User: Which surface of this Burkholderiales DNA-binding protein does the nanobody cover?

Target: MPNTTAHPALPVAKYLLERYGPLMHGRELWSTLGYVSAQAFRSAVRKGTVPIGTFTIESRRGRFAKTLDVAAWLSSLDSSDEATGSMEPVLEKTMPP

Starting nanobody: QVQLQESGGGLVQAGGSLRLSCAASGITVSDYILAWYRQTPGKQRERIAIILPEGPRIYVDSVKGRFTISRDDAKNTMYLQMNSLIPEDTAVYYCNLFMTTEDGPISFWGRGTQVTVSS

Predicted structure:
């Protein structure tokens, strides 16, 4: 089970599984990971910077990811102060008027 | 330059409603994953609502059914409609826009707006 010190997480896994099933691919995959375009996603695949495992399936075109991995990664962004969310720090912009 | 400005916060009695707005400039909100966070003193910021680009709107259980996140692309603004407010909703509310570049995730944050719910 996750650590008890984490604050409530969004139920992302439930929603993604209900909508897309156990595997995601195509536009649904890269847009839910936050990529603005298929090209941005393909560039990240070539550079090895996609934050979750992706794979191909014999006799299927395109690249897939496990829906639960997408959900876990999105949830880890909520908990930027924990080691389990091993994402790079996000740029924060705040300006006083 | 990217800026996010929250508005619509304030003092409200329990059972009341508020609508928070987050107006964006320097970016197009429809390109981003959109979220509202809130933070109470001494606690970490909590993501309470998110809109995914393909449509799902997802909420933590404590606000589901009472809060609605939405987006108006023509005004480049996102909203949080907050109904049936309770004192436990007292917090600073932040809007957040998130995207992933080929070099990693980036995020933009508003300055926050205080919501205080009195009993």
């Amino acid at each position: 089970m996750p650590n008890t010190t984490a604050h409530p997480a969004l139920p992302v896994a439930k929603y993604l599984l209900e909508r897309y099933g156990p595997l995601m691919h195509g536009r649904e995959l890269w847009s839910t990971l936050g990529y603005v375009s298929a090209q941005a996603f393909r560039s990240a695949v070539r550079k090895g910077t996609v934050p979750i495992g992706t794979f191909t399936i014999e006799s299927r075109r395109g690249r897939f990811a496990k829906t639960l991995d997408v959900a876990a990664w999105l949830s880890s962004l909520d908990s930027s102060d924990e080691a389990t969310g091993s994402m790079e720090p996000v740029l924060e912009k705040t300006m006083p008027p | 330059q990217v800026q996010l400005q929250e508005s619509g916060g304030g003092l409200v009695q329990a059972g009341g409603s508020l609508r928070l707005s987050c107006a964006a400039s320097g970016i197009t909100v429809s390109d981003y994953i959109l979220a509202w966070y809130r933070q109470t003193p001494g606690k970490q910021r909590e993501r309470i609502a998110i809109i995914l680009p393909e449509g799902p709107r997802i909420y933590v259980d404590s606000v589901k059914g009472r809060f609605t996140i939405s987006r108006d692309d023509a005004k480049n603004t996102m909203y949080l409609q907050m109904n049936s407010l309770i004192p436990e909703d007292t917090a600073v509310y932040y809007c957040n826009l998130f995207m992933t570049t080929e070099d990693g995730p980036i995020s933009f944050w508003g300055r926050g707006t205080q919501v205080t719910v009195s009993s």

Model: It covers several helices and adjoining loops, including a largely hydrophobic patch around target Leu10 and Tyr15, the loop from Gly34 to Val36, and a polar site at Ser43 and Lys47. All structures and binding outcomes here are computed, with none measured. Numbering is sequential along each chain, and each variant is compared with the template, the best design so far.

User: What does T100V+E102A do?

Model: Both positions are in CDR3. Thr100 hydrogen-bonds to the backbone of target Leu33 and Gly34 and lies against Tyr35, while Glu102 hydrogen-bonds to target Ser43 and forms a salt bridge with Lys47. The pair is predicted to be strongly deleterious. Their backbone hydrogen bonds survive, but the polar side-chain interactions disappear, probably a greater loss than Val100's new contact with target Trp73 can offset.

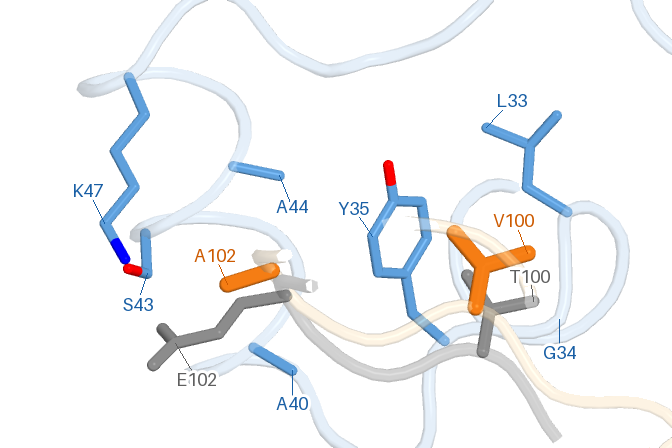
T100V+E102A near target Leu33, Gly34, Ser43 and Lys47, with old side chains gray, new ones orange and target residues blue. Only one of the repeated predictions is pictured each time, with dashes for its possible hydrogen bonds; some don't hold up in repeat predictions, and the text doesn't count them.

User: And T100I+E102D?

Model: This replaces the same partners of the target's Gly34 loop and Lys47 site, and is predicted to be deleterious. Ile100 reaches target Pro51 and Trp73 but cannot hydrogen-bond to Leu33. Asp102 only grazes target Ser43 and Lys47, and binder Asp103 loses its own salt bridge to Lys47. Either mutation could be responsible.

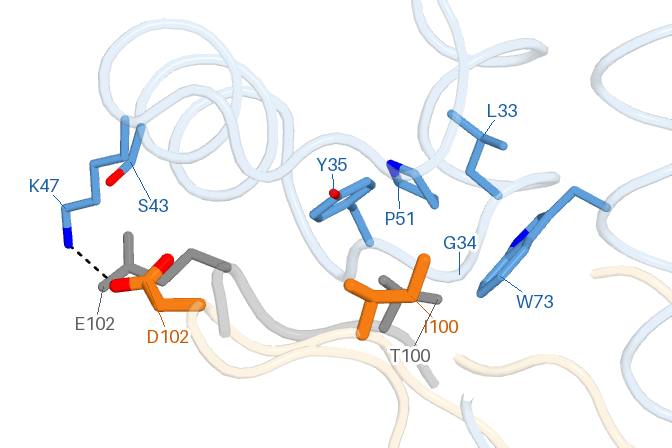
T100I+E102D beside target Leu33, Ser43, Lys47, Pro51 and Trp73.

User: What about I106H?

Model: Ile106 in CDR3 has no stable target contact. The mutation is predicted to be neutral, so the template stays. Although the binder shifts, histidine finds no lasting partner either.

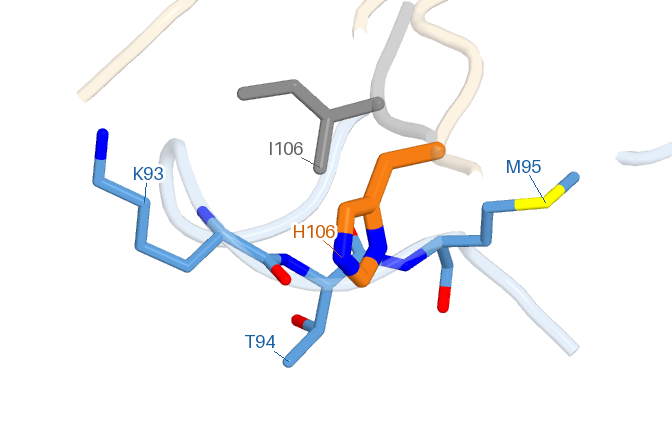
I106H with target Lys93, Thr94 and Met95.

User: How does I58L+T100K+D103Q+S107W fare?

Model: Ile58 in CDR2 rests on target Leu10, Pro11, Val12 and Tyr15. In CDR3, Thr100 holds the target's Gly34 loop, Asp103 pairs with target Lys47, and Ser107 makes only glancing contact. The combination is predicted to be deleterious. Lys100 keeps the loop hydrogen bonds and pairs with target Glu82, while Trp107 reaches target Leu77. However, Leu58 leaves target Leu10, Gln103 disengages, and binder Glu102 loses its bond to target Ser43. These losses may outweigh the gains.

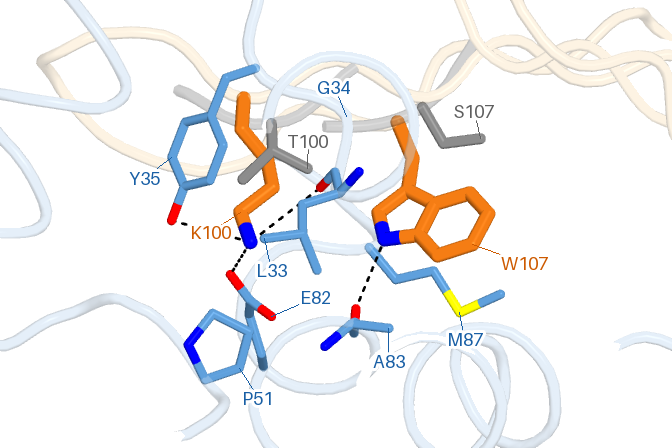
T100K+S107W with target Gly34, Tyr35, Glu82 and Ala83.

User: What happens with T100F alone?

Model: Thr100 supplies the hydrogen bond to target Leu33, and replacing it is predicted to be strongly deleterious. No reliable binding arrangement emerges, so there are no new contacts to interpret. A small polar side chain may suit this loop better than a bulky ring.

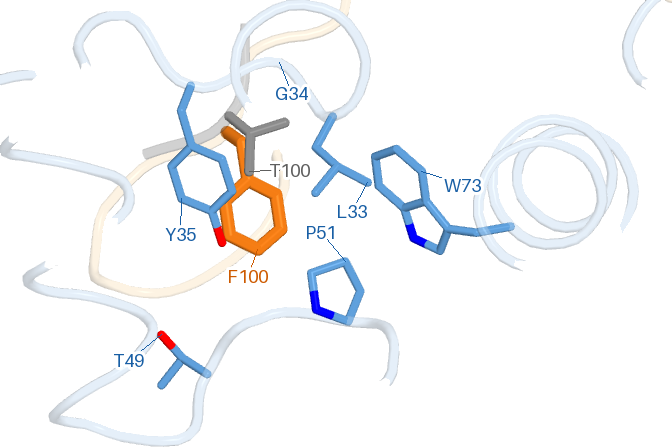
T100F with target Leu33, Gly34, Tyr35 and Trp73.

User: And D31S+I33F in CDR1?

Model: Asp31 touches target Val36, and Ile33 touches target Gly34. This variant is predicted to be deleterious. Phe33 adds contacts with target Thr32 and Leu74, while Ser31 nearly loses Val36. This mixed exchange does not clearly explain the result.

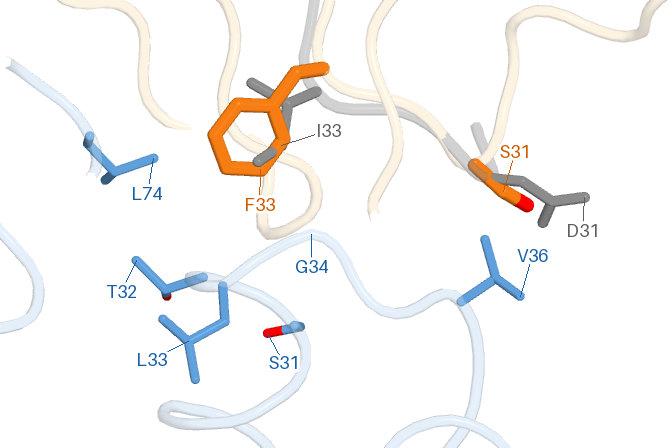
D31S+I33F beside target Thr32, Gly34, Val36 and Leu74.

User: What does E54F+I58M+D103N+I106M do?

Model: Glu54 in CDR2 pairs with target Arg27 but lies near the like-charged Glu28. Ile58 covers the hydrophobic patch, Asp103 pairs with target Lys47, and Ile106 is free. Together the mutations are predicted to be deleterious. Phe54 lies against target Arg27, Glu28 and Ser31, Met58 loses target Leu10 and Pro11, and Asn103 trades its salt bridge for a hydrogen bond. Poorer patch coverage and lost charge pairs are both plausible causes.

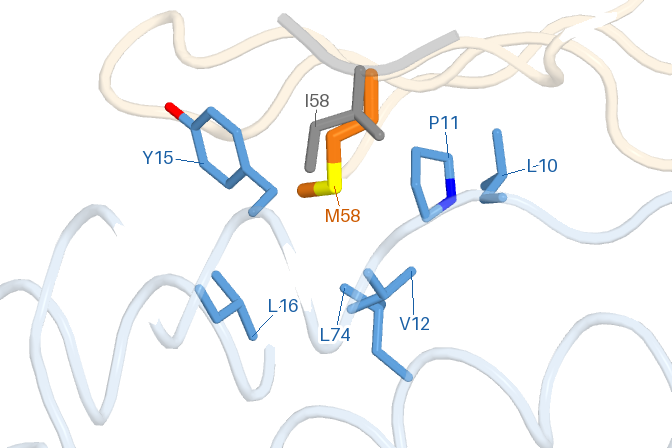
I58M with target Leu10, Pro11, Val12 and Tyr15.

User: How about I33M+I58N+I106V+S107Y?

Model: Ile33 meets target Gly34 and Ile58 the hydrophobic patch, while the other two touch little. The set is predicted to be strongly deleterious. Val106 and Tyr107 reach target Lys93 and Leu77, respectively, but Met33 leaves Gly34 and Asn58 retains only target Pro11. A polar amide probably suits that patch poorly, though its effect is not isolated.

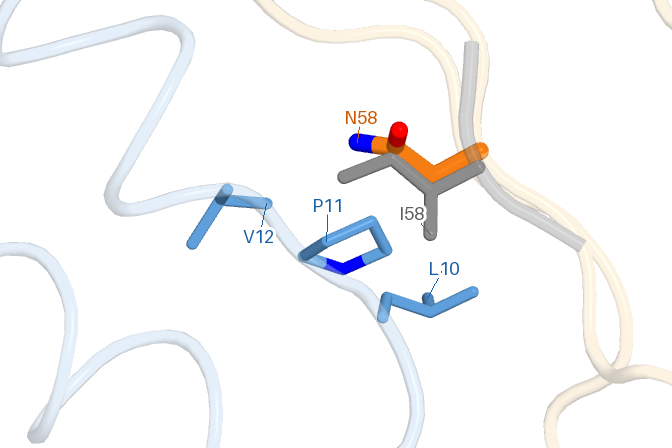
I58N near target Leu10, Pro11 and Val12, with the old binder laid onto the new pose.

User: And E54L+I106L?

Model: Glu54 sits by the target's oppositely charged Arg27 and Glu28, and Ile106 has no steady partner. The pair is predicted to be beneficial and becomes the template. The binder shifts, with Leu54 against target Arg27, Glu28 and Ser31, and Leu106 still unengaged. Relieving repulsion from Glu28 may be worth more than the lost salt bridge, although neither mutation is tested alone.

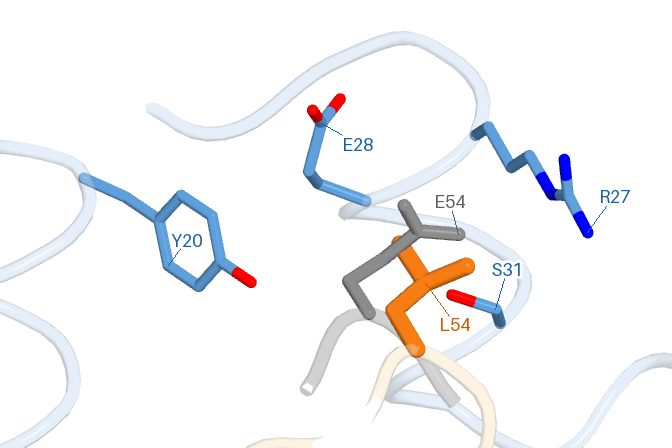
E54L beside target Tyr20, Arg27, Glu28 and Ser31.

User: What about P56D?

Model: In this template, Pro56 of CDR2 rests against target Tyr15 and Arg19. Aspartate is predicted to be beneficial and is carried forward. As the binder shifts, Asp56 hydrogen-bonds to target Tyr15 and Tyr20 and forms a salt bridge with Arg19. Its carboxylate likely satisfies polar groups that proline cannot.

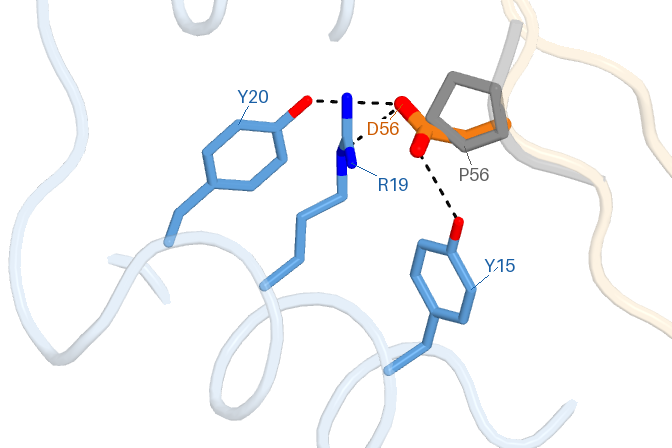
P56D with target Tyr15, Arg19 and Tyr20.

User: How does D31S+L54G+T100N+P105R fare?

Model: Asp31 contacts target Val36, Leu54 contacts target Arg27 and Glu28, Thr100 holds the target's Gly34 loop, and Pro105 in CDR3 is currently free. The variant is predicted to be strongly deleterious. Ser31 and Gly54 disengage, Asn100 keeps the hydrogen bonds but no longer fits against Gly34, and Arg105 only skims the surface. Lost packing at several sites is the likely cost.

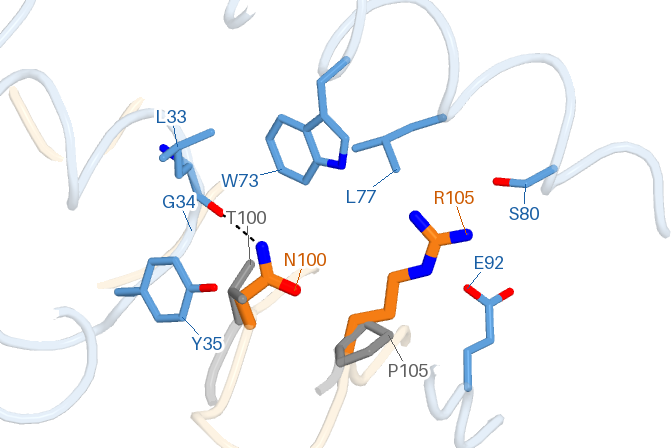
T100N+P105R near target Gly34, Tyr35, Trp73 and Leu77.

User: What does M99F+E102D+L106H+S107D do?

Model: Within CDR3, Met99 touches target Val36, Glu102 engages target Ser43, Ala44, Lys47 and Thr49, and the others touch little. This combination is predicted to be beneficial, and all four mutations enter the template. Asp102 keeps the glutamate's interactions, unlike in T100I+E102D, while the other new side chains make only faint contact. The binder shifts, bringing its Tyr32 onto target Val36 and its framework Tyr37 into a hydrogen bond with the backbone of target Ser79. That repositioning may explain the gain, but no single mutation can be credited.

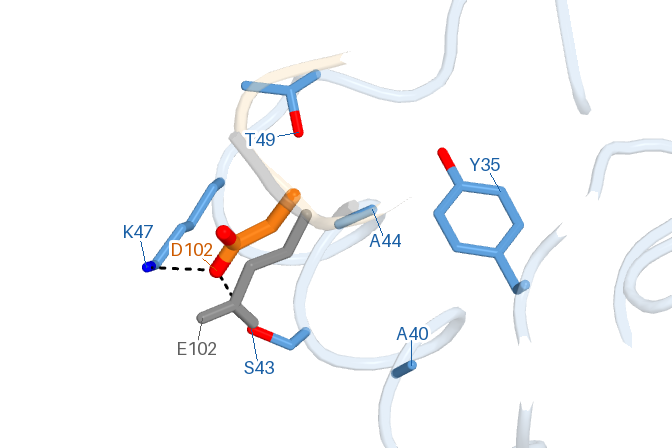
E102D with target Ser43, Ala44, Lys47 and Thr49.

User: And L54V+R57A+I58T+D102E?

Model: Leu54 contacts target Arg27 and Glu28, Arg57 in CDR2 brushes target Tyr15, Ile58 covers target Pro11 and Tyr15, and Asp102 occupies the polar site. The changes are predicted to be strongly deleterious. Val54 hardly reaches the target, Ala57 is unengaged, Thr58 loses Pro11, and Glu102 lacks the bond to target Ser43. Framework hydrogen bonds to target Ser79 also vanish, so the damage appears widely spread.

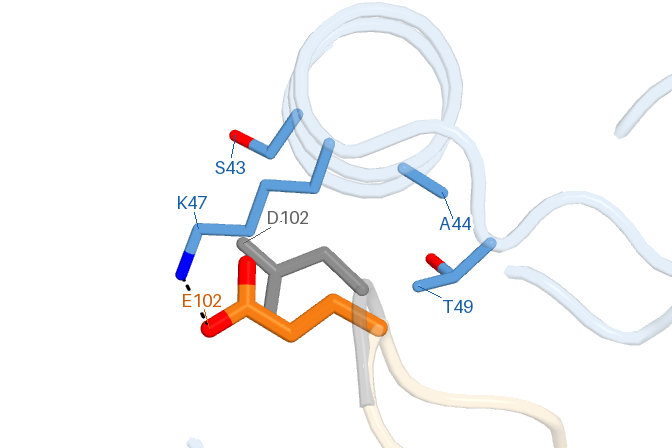
D102E with target Ser43, Ala44, Lys47 and Thr49.

User: What about I50L+L54W+I58D+P105A?

Model: Ile50 in CDR2 lies on target Leu10 and Leu74, Leu54 and Ile58 sit as just described, and Pro105 grazes target Trp73 and Leu77. This set is predicted to be strongly deleterious, and the binder cannot be placed with confidence. A charge on the hydrophobic patch or excess bulk at position 54 could contribute, but no contacts are available to check this.

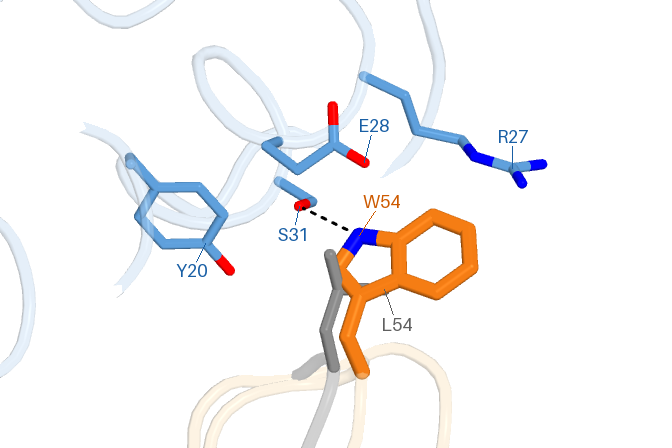
L54W near target Tyr20, Arg27, Glu28 and Ser31.

User: How does T100F behave in the current template?

Model: Thr100 still hydrogen-bonds to target Leu33 and Gly34, and the mutation is again predicted to be strongly deleterious. Phe100 gains contacts with target Pro51 and Trp73 but loses the Leu33 hydrogen bond, and binder Tyr37 leaves target Ser79. Extra hydrophobic contact apparently cannot replace threonine's compact, polar fit.

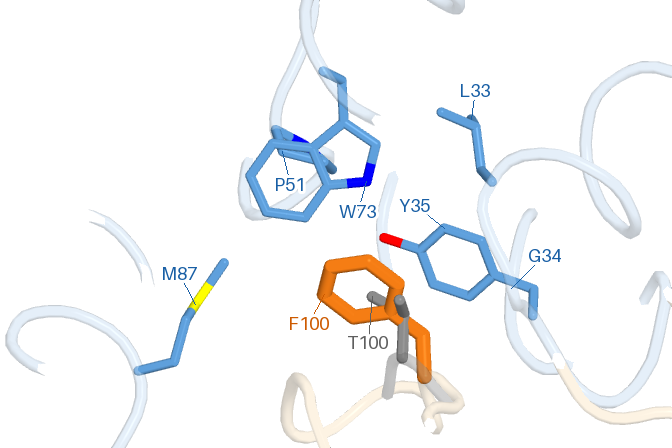
T100F among target Leu33, Gly34, Tyr35, Pro51 and Trp73.

User: And R57E?

Model: Arg57 only brushes target Tyr15. Reversing its charge is predicted to be neutral, leaving the template unchanged. Glu57 makes the same marginal contact, suggesting that charge matters little here.

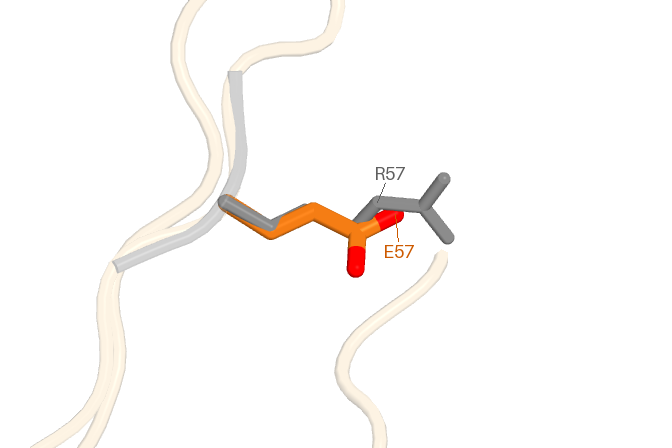
R57E, with no target residue close enough to be drawn.

User: Which design is best overall, and what does this target want from a binder?

Model: The best carries E54L+P56D+M99F+E102D+I106H+S107D relative to the start. Together these are predicted to be strongly beneficial, with a confidently modelled interface.

Its sequence: QVQLQESGGGLVQAGGSLRLSCAASGITVSDYILAWYRQTPGKQRERIAIILPLGDRIYVDSVKGRFTISRDDAKNTMYLQMNSLIPEDTAVYYCNLFFTTDDGPHDFWGRGTQVTVSS

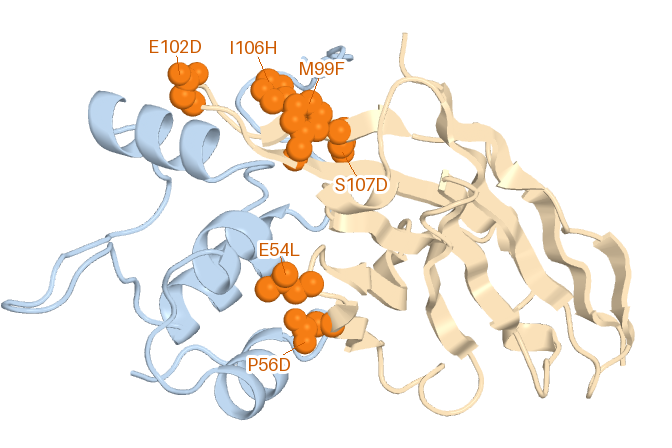
The whole final complex, with the target pale blue, the binder pale orange and side chains that differ from the start as orange spheres.

In CDR3, the predictions favor threonine at 100 against the target's Leu33 to Tyr35 stretch, and an acidic residue at 102 that reaches both target Ser43 and Lys47. In CDR2, they favor aspartate at 56 for target Tyr15, Arg19 and Tyr20, leucine at 54 beside target Arg27 and Glu28, and isoleucine at 58 on the hydrophobic patch. Single mutations support the choices at 56 and 100, while the others are inferred from combinations. Binder Ile50 and Phe98 add hydrophobic contact, and framework Tyr37 and Arg45 hydrogen-bond to the backbone of target Ser79.

The predictions argue against an aromatic ring at 100 and, less directly, against polar residues at 58 or very small ones at 54. Positions 57 and 106 appear tolerant. Added bulk is disfavored when its new contacts come at the expense of existing hydrogen bonds and close packing.